# A nanobody against a PaaI family thioesterase

How does a binder cover a greasy patch without stranding the polar groups around it? That is the problem posed by our target, a PaaI family thioesterase from Actinomycetes, where strands and neighboring loops mix aromatic and aliphatic side chains with charged ones.

The target: MFPAPLRERGLVVSAWTPDPALAGPDGTVGRENVWAAMDCPGGWVGFTLTGMRQGSVTAALTTTVLAPVEAGAPHISYAWPLAVEGRKHTVGVALATSSGELCAVAEALWIEPREPSPHPLP

The starting nanobody: QVQLVESGGGLVQAGGSLRLSCAASGFTSSILVMHWYRQAPGKEREWVAAILIPTDSTHYADSVKGRFTISRDNAKNTVYLQMNSLKPEDTAVYYCNVLSLSGGENPNSYWGQGTQVTVSA

Predicted structure:
């Protein structure tokens, strides 16, 4: 998955065709693999659009599946900023088919590492 | 044709309330998120609140938490911003922004024309 920031639109866009090997019995991708695919685009929003420092980590990811994700079919993820509050960067992520049918949405909380505190000398 | 129409702005005294509306029409694709932004004269546009449409999850800028509430009416494709305990610092033009899938690989972000909110001391 190769994220591409679209700064003028406030988006990060990533193409994803799930490996056919990820298919369950009905040809769809299991929830944990959908969650994994939706994590990375959120970090790219922080790094490219909201000024999030390197070393930030996902502290929470909440994903809602709205339609089946077909293994082997082309999909697109769209990620955008929701909030920036100190070290916290909240991002939205959507996964859709290449024809625009919405399959899943997620919210991710990314947290910057704390700055080293200056330790005042006695 | 896609349209976003903000309404509900006006003049109010500090401590008062207003409710802004953003009515969205002409969308043929899924709406992902509706944001409220504001811009005071001579300042950069500032994010205020967001609602993630498929889940109704809401988020707020620190400057408005506890005072503003974003909500929506599913039947009308309308998003509201209830603004309570208004301060002169809330004076701005408020803009609705919608991110929507437009089919294929090109989602679009749409902006309303804005509605003026003026809070007098």
């Amino acid at each position: 998955m190769f994220p591409a920031p679209l700064r003028e639109r406030g988006l990060v866009v990533s193409a994803w065709t799930p490996d056919p090997a990820l298919a369950g019995p009905d040809g769809t991708v299991g929830r944990e693999n959908v969650w994994a695919a939706m994590d990375c685009p959120g970090g790219w929003v922080g790094f490219t659009l909201t000024g999030m420092r390197q070393g930030s980590v996902t502290a929470a990811l909440t994903t809602t599946v709205l339609a089946p994700v077909e293994a082997g079919a082309p999909h697109i993820s769209y990620a955008w900023p929701l909030a920036v509050e100190g070290r916290k960067h909240t991002v939205g992520v959507a996964l859709a088919t290449s024809s625009g049918e919405l399959c899943a949405v997620a919210e991710a909380l990314w947290i910057e590492p704390r700055e080293p505190s200056p330790h005042p000398l006695p | 044709q896609v349209q976003l129409v903000e309404s509900g702005g006006g003049l109010v005294q500090a401590g008062g309330s207003l409710r802004l509306s953003c009515a969205a029409s002409g969308f043929t694709s899924s709406i992902l998120v509706m944001h409220w932004y504001r811009q005071a004269p001579g300042k950069e546009r500032e994010w205020v609140a967001a609602i993630l449409i498929p889940t109704d999850s809401t988020h707020y800028a620190d400057s408005v938490k506890g005072r503003f509430t974003i909500s929506r009416d599913n039947a009308k494709n309308t998003v509201y911003l209830q603004m309570n305990s208004l301060k002169p610092e809330d004076t701005a033009v408020y803009y609705c922004n919608v991110l929507s899938l437009s089919g294929g690989e090109n989602p679009n972000s749409y902006w309303g024309q804005g509605t003026q909110v003026t809070v007098s001391a």

Nothing here is measured: the structures are predictions, and every statement about binding is inferred from them. Numbering runs sequentially along each chain, without an antibody scheme. At each step a script mutates the binder, starting from the best design so far, which we call the parent.

## Glutamate in place of Ser57, valine in place of Leu99

In CDR2, Ser57 hydrogen-bonds to target Glu107, while Leu99 in CDR3 rests against target Leu11 and Trp80. The variant is predicted to bind worse than the parent, which stays. No reliable pose emerges, but a carboxylate beside the target's glutamate could be repelled, and valine may fall short of leucine's partners.

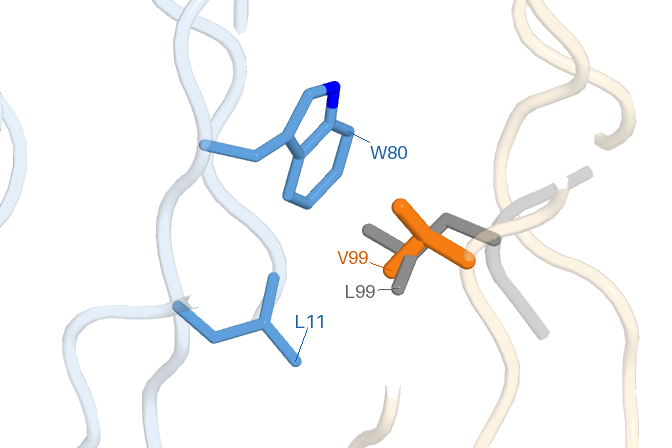
Valine in place of Leu99 near target Leu11 and Trp80, with the old side chain gray, the new one orange and target residues blue. Dashes in these pictures mark polar contacts in a single prediction; only those that persist from model to model count as bonds in the text.

## Glycine in place of Asn106, glutamate in place of Pro107

Both sit in CDR3, where Asn106 grazes target Tyr78 and Pro107 lies against target Leu11 and Tyr78. The binder bearing these mutations outperforms the parent in the prediction and replaces it. Neither new residue holds a steady contact. The binder's Leu101 gains target Ala96 and its Asp62 leaves target Glu85, but the contacts do not clearly explain the gain.

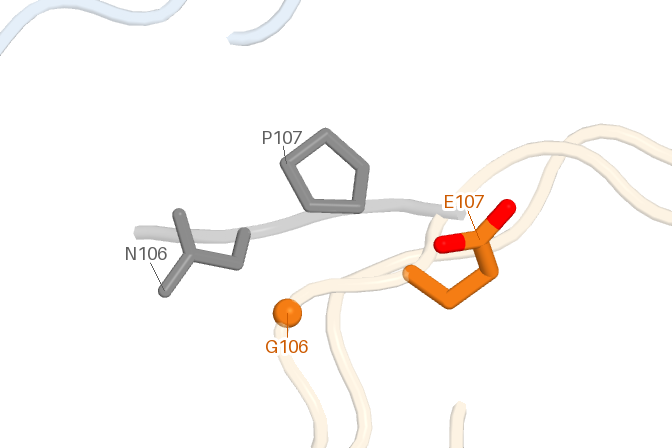
Glycine in place of Asn106 and glutamate in place of Pro107, with the old binder laid onto the new pose and no target residue close enough to draw.

## Tyrosine in place of Leu32, glycine in place of Leu52, arginine in place of Leu101

Leu32 in CDR1 touches target Trp80, Ala94 and Leu102; Leu52 in CDR2 touches target Trp80 and Glu107; Leu101 touches target Tyr78, Ala96 and Leu102. Of the two designs, the better predicted binder is the parent, by far. The variant cannot be placed with confidence. Trading three leucines for a ring, a gap and a charge probably disrupts the hydrophobic center.

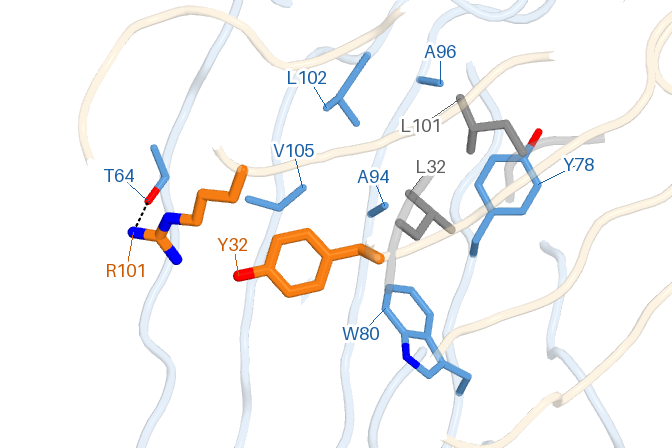
Tyrosine in place of Leu32 and arginine in place of Leu101, with target residues including Tyr78, Trp80 and Leu102.

## Glutamine in place of Ser30, serine in place of Val33, isoleucine in place of Leu101

In CDR1, Ser30 brushes target Leu102 and Val33 leans on target Trp80, while Leu101 keeps its three partners. This variant is a better predicted binder and becomes the parent. Gln30 now reaches across target Leu102, which the binder's Leu32 releases, and Ile101 retains only target Tyr78. Ser33 both packs against and hydrogen-bonds to target Trp80. A small hydroxyl may suit the indole's polar edge, though the three mutations share the credit.

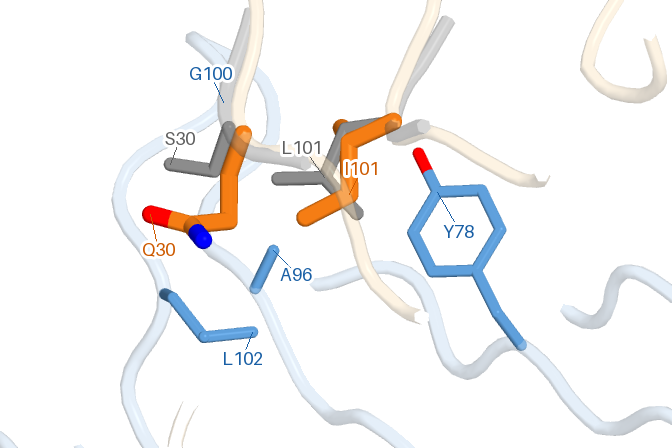
Isoleucine in place of Leu101 and glutamine in place of Ser30, near target Tyr78, Ala96, Gly100 and Leu102.

## Phenylalanine in place of Ala50, isoleucine in place of Pro54, histidine in place of Ser109

In CDR2, Ala50 skims target Leu82 and Pro54 meets target Leu102 and Val105; Ser109 in CDR3 has no lasting partner. The binder bearing all three is predicted to perform like the parent, which we keep. Phe50 covers target Leu82, Ala83 and Thr90, Ile54 adds target Leu66, and His109 grazes target Gly10. Packing lost by the binder's Gln30 and Ser33 may offset these gains.

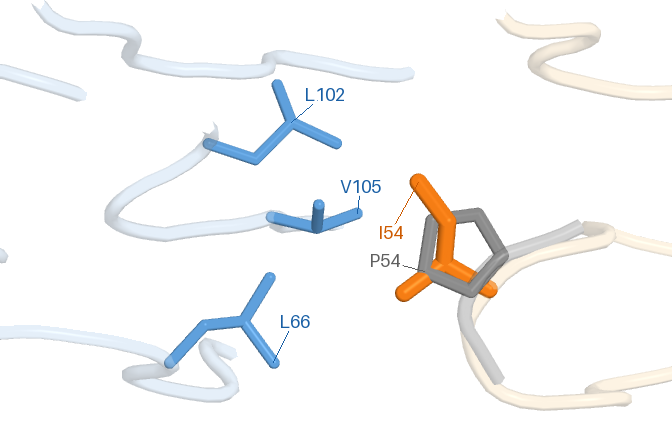
Isoleucine in place of Pro54, beside target Leu66, Leu102 and Val105.

## Valine in place of Leu32, asparagine in place of Thr55

Leu32 sits against target Trp80 and Ala94, and Thr55 in CDR2 lightly touches target Thr64, Val105 and Glu107. Of the two designs, the prediction strongly prefers the parent. The variant has no dependable pose. Shortening a central leucine seems the likelier cost, although asparagine may contribute.

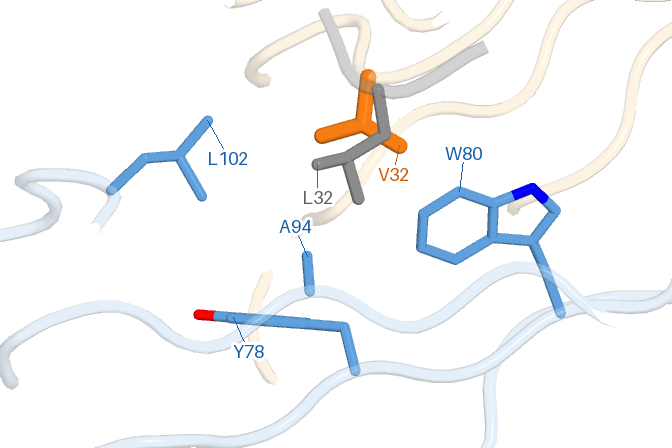
Valine in place of Leu32, near target Tyr78, Trp80, Ala94 and Leu102.

## Leucine in place of Ala50, glycine in place of Ser57, methionine in place of Glu107

Ala50 just reaches target Leu82, Ser57 bonds to target Glu107, and the binder's own Glu107 has no steady partner. The variant is a far worse predicted binder, so the parent stands. With no trustworthy pose, we can only suspect that losing the serine's hydroxyl matters.

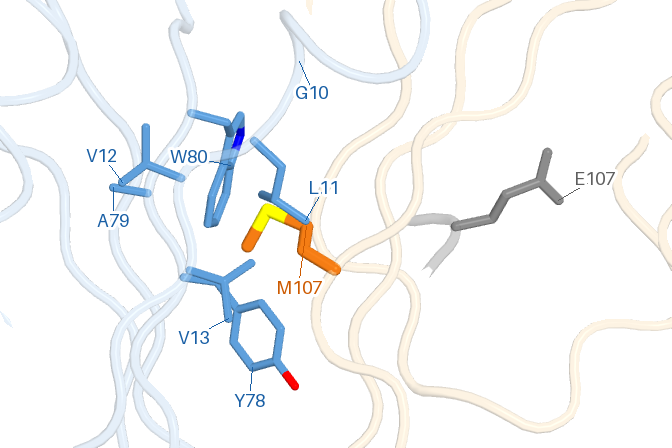
Methionine in place of the binder's Glu107, with the variant laid onto the earlier design's pose near target residues including Leu11, Val13 and Tyr78.

## Valine in place of Ile53, asparagine in place of Ser109

Neither Ile53 in CDR2 nor Ser109 holds on to the target. The binder bearing this pair is predicted to outperform the parent and is carried forward. Val53 still makes no steady contact, but Asn109 packs against target Arg9 and hydrogen-bonds to its backbone. An amide gripping the loop is the more plausible explanation.

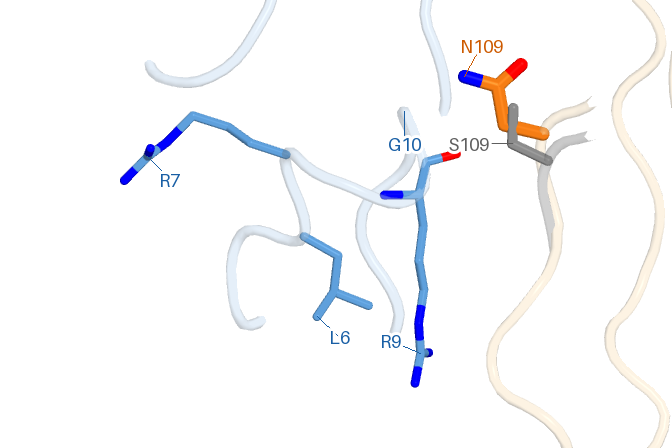
Asparagine in place of Ser109, beside target Leu6, Arg7, Arg9 and Gly10.

## Proline in place of Ser100, aspartate in place of Ser102

In CDR3, Ser100 brushes target Leu11 and Ser102 has no regular partner. Of the two designs, neither is predicted to bind better, and the parent remains. Pro100 makes the same glancing contact and Asp102 finds none, suggesting that these side chains contribute little.

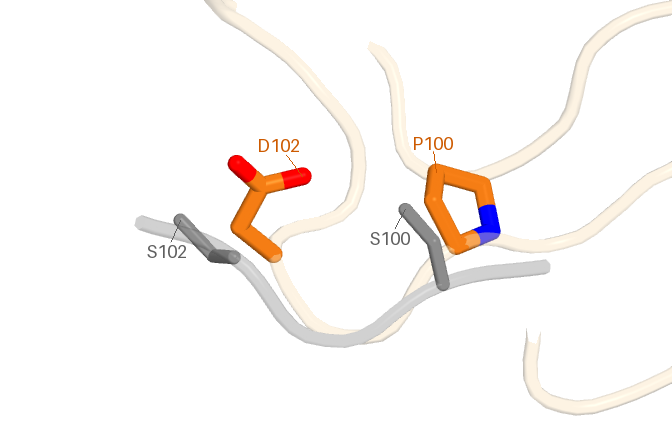
Proline in place of Ser100 and aspartate in place of Ser102, with no target residue near enough to draw.

## Valine in place of Ser33, glycine in place of Ser100, aspartate in place of Gly106

Ser33 bonds to target Trp80, Ser100 skims target Leu11, and in this parent Gly106 makes a backbone hydrogen bond to target Arg9. The variant is predicted to bind far worse and is dropped. Val33 still packs against the tryptophan but cannot hydrogen-bond to it. Gly100 and Asp106 lack steady contacts, and the binder's His35 and Ala50 slip off target Leu82. The two missing hydrogen bonds may explain much of the decline.

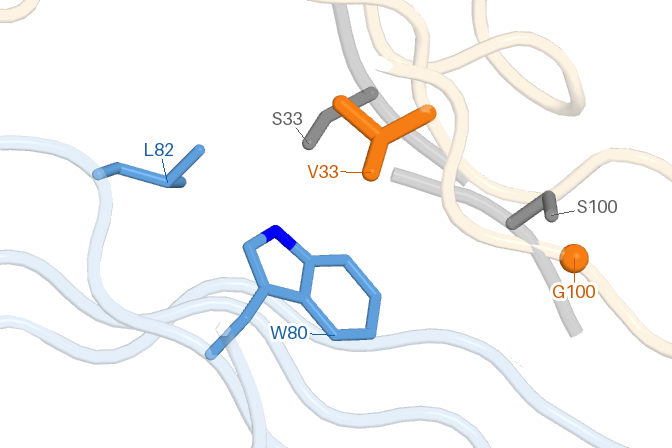
Valine in place of Ser33 and glycine in place of Ser100, with target Trp80 and Leu82.

## Tryptophan in place of Ala50, tryptophan in place of Asn108

Ala50 now rests on target Leu82, and Asn108 in CDR3 lies against target Arg9 and Leu11. The binder bearing both tryptophans underperforms the parent in the prediction and is set aside. Trp50 reaches target Leu82, Thr90 and Glu107, but Trp108 keeps only target Leu11. The binder's Leu52 and His59 each lose a contact, so the large rings may displace useful packing.

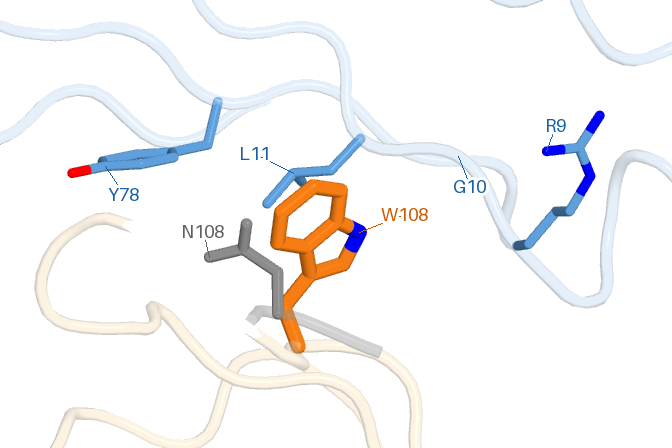
Tryptophan in place of Asn108, near target Arg9, Gly10, Leu11 and Tyr78.

## Arginine in place of Gln30, proline in place of Glu107

Gln30 lies across target Leu102, while the binder's Glu107 remains unengaged. Neither design comes out as the better predicted binder, so we keep the parent. Arg30 preserves its contact. Pro107 packs against target Arg9, Leu11, Val13 and Tyr78 and makes a backbone hydrogen bond to that arginine, while the binder's Asn108 loses target Leu11. More contacts evidently need not mean stronger predicted binding.

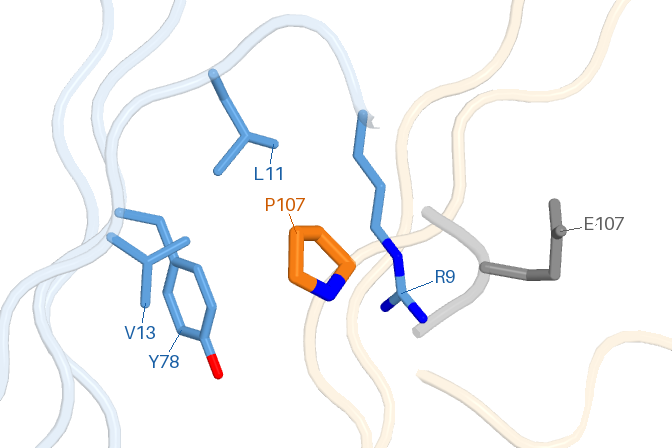
Proline in place of the binder's Glu107, with the old binder laid onto the new pose near target Arg9, Leu11, Val13 and Tyr78.

## Valine in place of Leu32, tyrosine in place of Leu52

Both leucines press on target Trp80, with Leu32 also touching target Ala94 and Leu52 target Glu107. The variant is a far worse predicted binder, and the parent stays. Val32 keeps only the tryptophan. Tyr52 packs against target Trp80, Leu82 and Ala106 and bonds to the backbone of target Val93 and Ala106. The binder's Lys65 gains a salt bridge to target Glu85, but its His35, Pro54 and Thr55 lose contacts. Shrinking one leucine and enlarging the other probably shifts the whole fit.

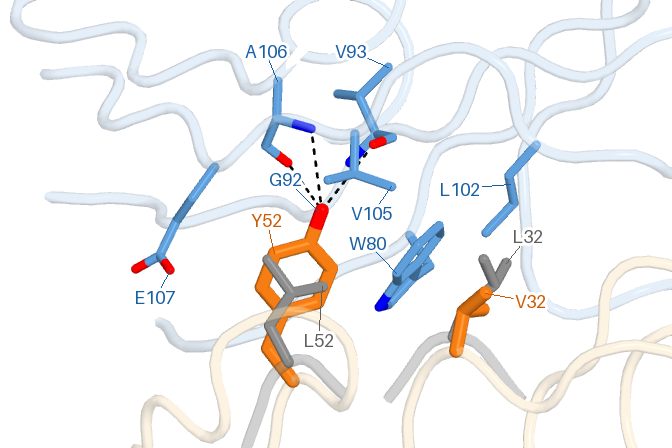
Tyrosine in place of Leu52 and valine in place of Leu32, with target residues including Trp80, Val93 and Ala106.

## Aspartate in place of Leu52, tyrosine in place of Asn108

Again, Leu52 touches target Trp80 and Glu107, and Asn108 touches target Arg9 and Leu11. The binder bearing this pair is predicted to underperform the parent and is discarded. Tyr108 meets target Leu11, Val13 and Tyr78. Asp52 hydrogen-bonds to target Trp80, but the binder's Ser33 loses that residue entirely, and its His35 loses a bond to the backbone of target Leu82. The aspartate also sits near target Glu107, where repulsion is a likely cost.

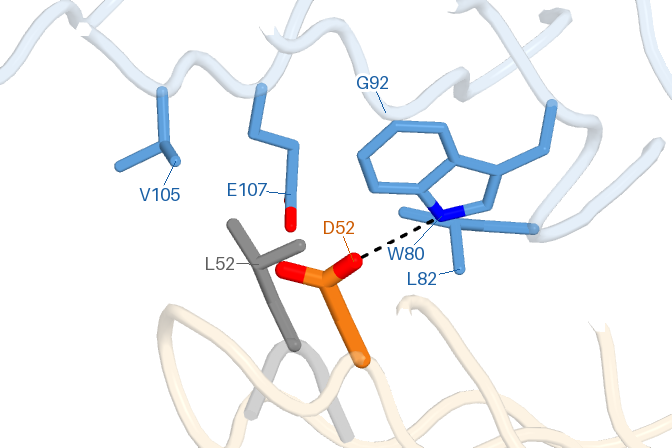
Aspartate in place of Leu52, near target residues including Trp80, Leu82 and Glu107.

## Arginine in place of Ser57, aspartate in place of Asn108

Ser57 offers a hydrogen bond to target Glu107, and Asn108 leans on target Arg9 and Leu11. Of the two designs, the better predicted binder is the variant, our new parent. Arg57 forms a salt bridge with that glutamate and hydrogen-bonds to target Thr64. Asp108 packs against target Gly10 and Leu11 and bonds to the latter's backbone, while the binder's Leu32 and Leu99 gain contacts. Charge pairing and a closer fit to the loop may both help.

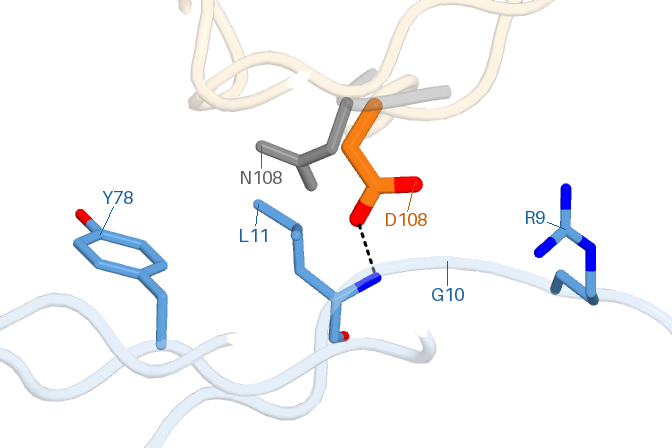
Aspartate in place of Asn108, beside target Arg9, Gly10, Leu11 and Tyr78.

## Asparagine in place of Ser33, serine in place of Asn97

Ser33 packs against and bonds to target Trp80; Asn97, at the base of CDR3, has no steady target contact. The variant is predicted to bind far worse, leaving the parent in place. Asn33 keeps the packing but loses the hydrogen bond, and the binder's Trp47 and His59 shed contacts. Polarity alone seems insufficient at position 33, though Ser97, still away from the target, could disturb the loop.

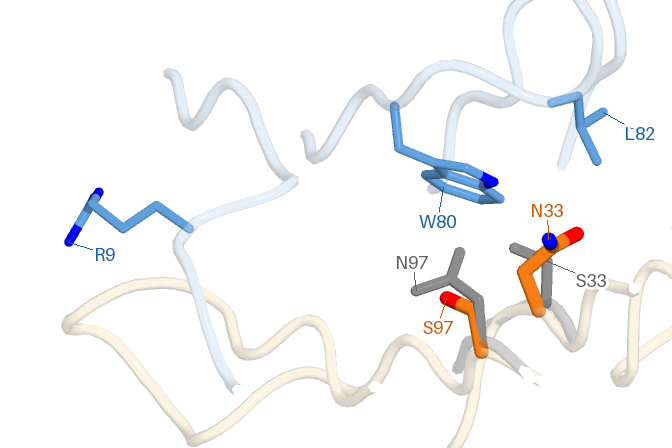
Asparagine in place of Ser33 and serine in place of Asn97, with target Arg9, Trp80 and Leu82.

## Glutamate in place of Leu32, proline in place of Ile101

Leu32 now spans target Leu11, Trp80 and Leu102, and Ile101 rests on target Tyr78. The binder bearing these mutations falls far below the parent in the prediction and is dropped. Both new residues touch the tyrosine, with Glu32 hydrogen-bonding to it. Glu32 keeps target Trp80 but loses both target leucines, and burying a charge here is probably costly. Proline may also strain CDR3.

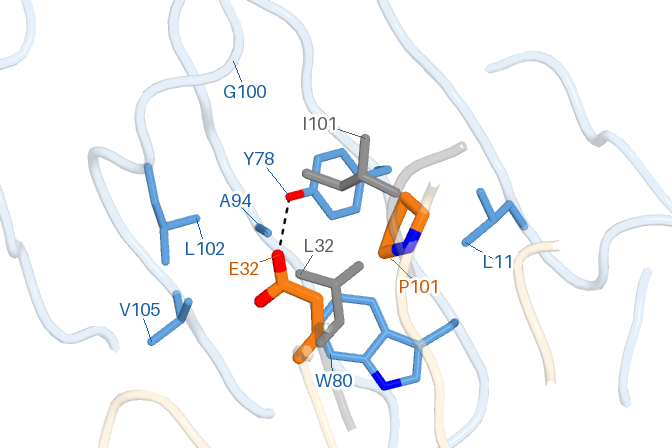
Glutamate in place of Leu32 and proline in place of Ile101, with target residues including Leu11, Tyr78, Trp80 and Leu102.

## What this target wants from a binder

The best design is the one that introduced Arg57 and Asp108, and it also carries Gln30, Ser33, Val53, Ile101, Gly106, Glu107 and Asn109. It is predicted to bind far better than the start, with a confidently modelled interface.

Its sequence: QVQLVESGGGLVQAGGSLRLSCAASGFTSQILSMHWYRQAPGKEREWVAAILVPTDRTHYADSVKGRFTISRDNAKNTVYLQMNSLKPEDTAVYYCNVLSISGGEGEDNYWGQGTQVTVSA

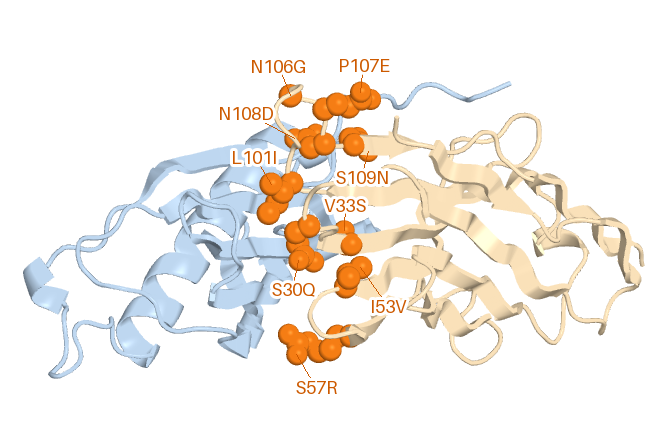
The final complex, with the target pale blue, the binder pale orange and side chains that differ from the start as orange spheres.

The predictions favor a hydrophobic center, with the binder's Leu32, Leu52 and Leu99 around target Trp80 and its Ile101 on target Tyr78. They favor a small hydroxyl at binder position 33, bonded to that tryptophan. The binder's His35, Trp47, Ala50 and His59 cover the strand around target Leu82, and its Gln30 and Pro54 meet target Leu102.

At the rim, they favor polar partners: arginine at binder position 57 for target Glu107, and compact Asp108 and Asn109 along the target loop from Arg9 to Leu11.

They disfavor replacing the three central leucines, placing acids at binder positions 52 or 57 near target Glu107, and putting large rings at binder position 108. Because mutations always come in groups here, each preference is an inference, firmest where several steps agree.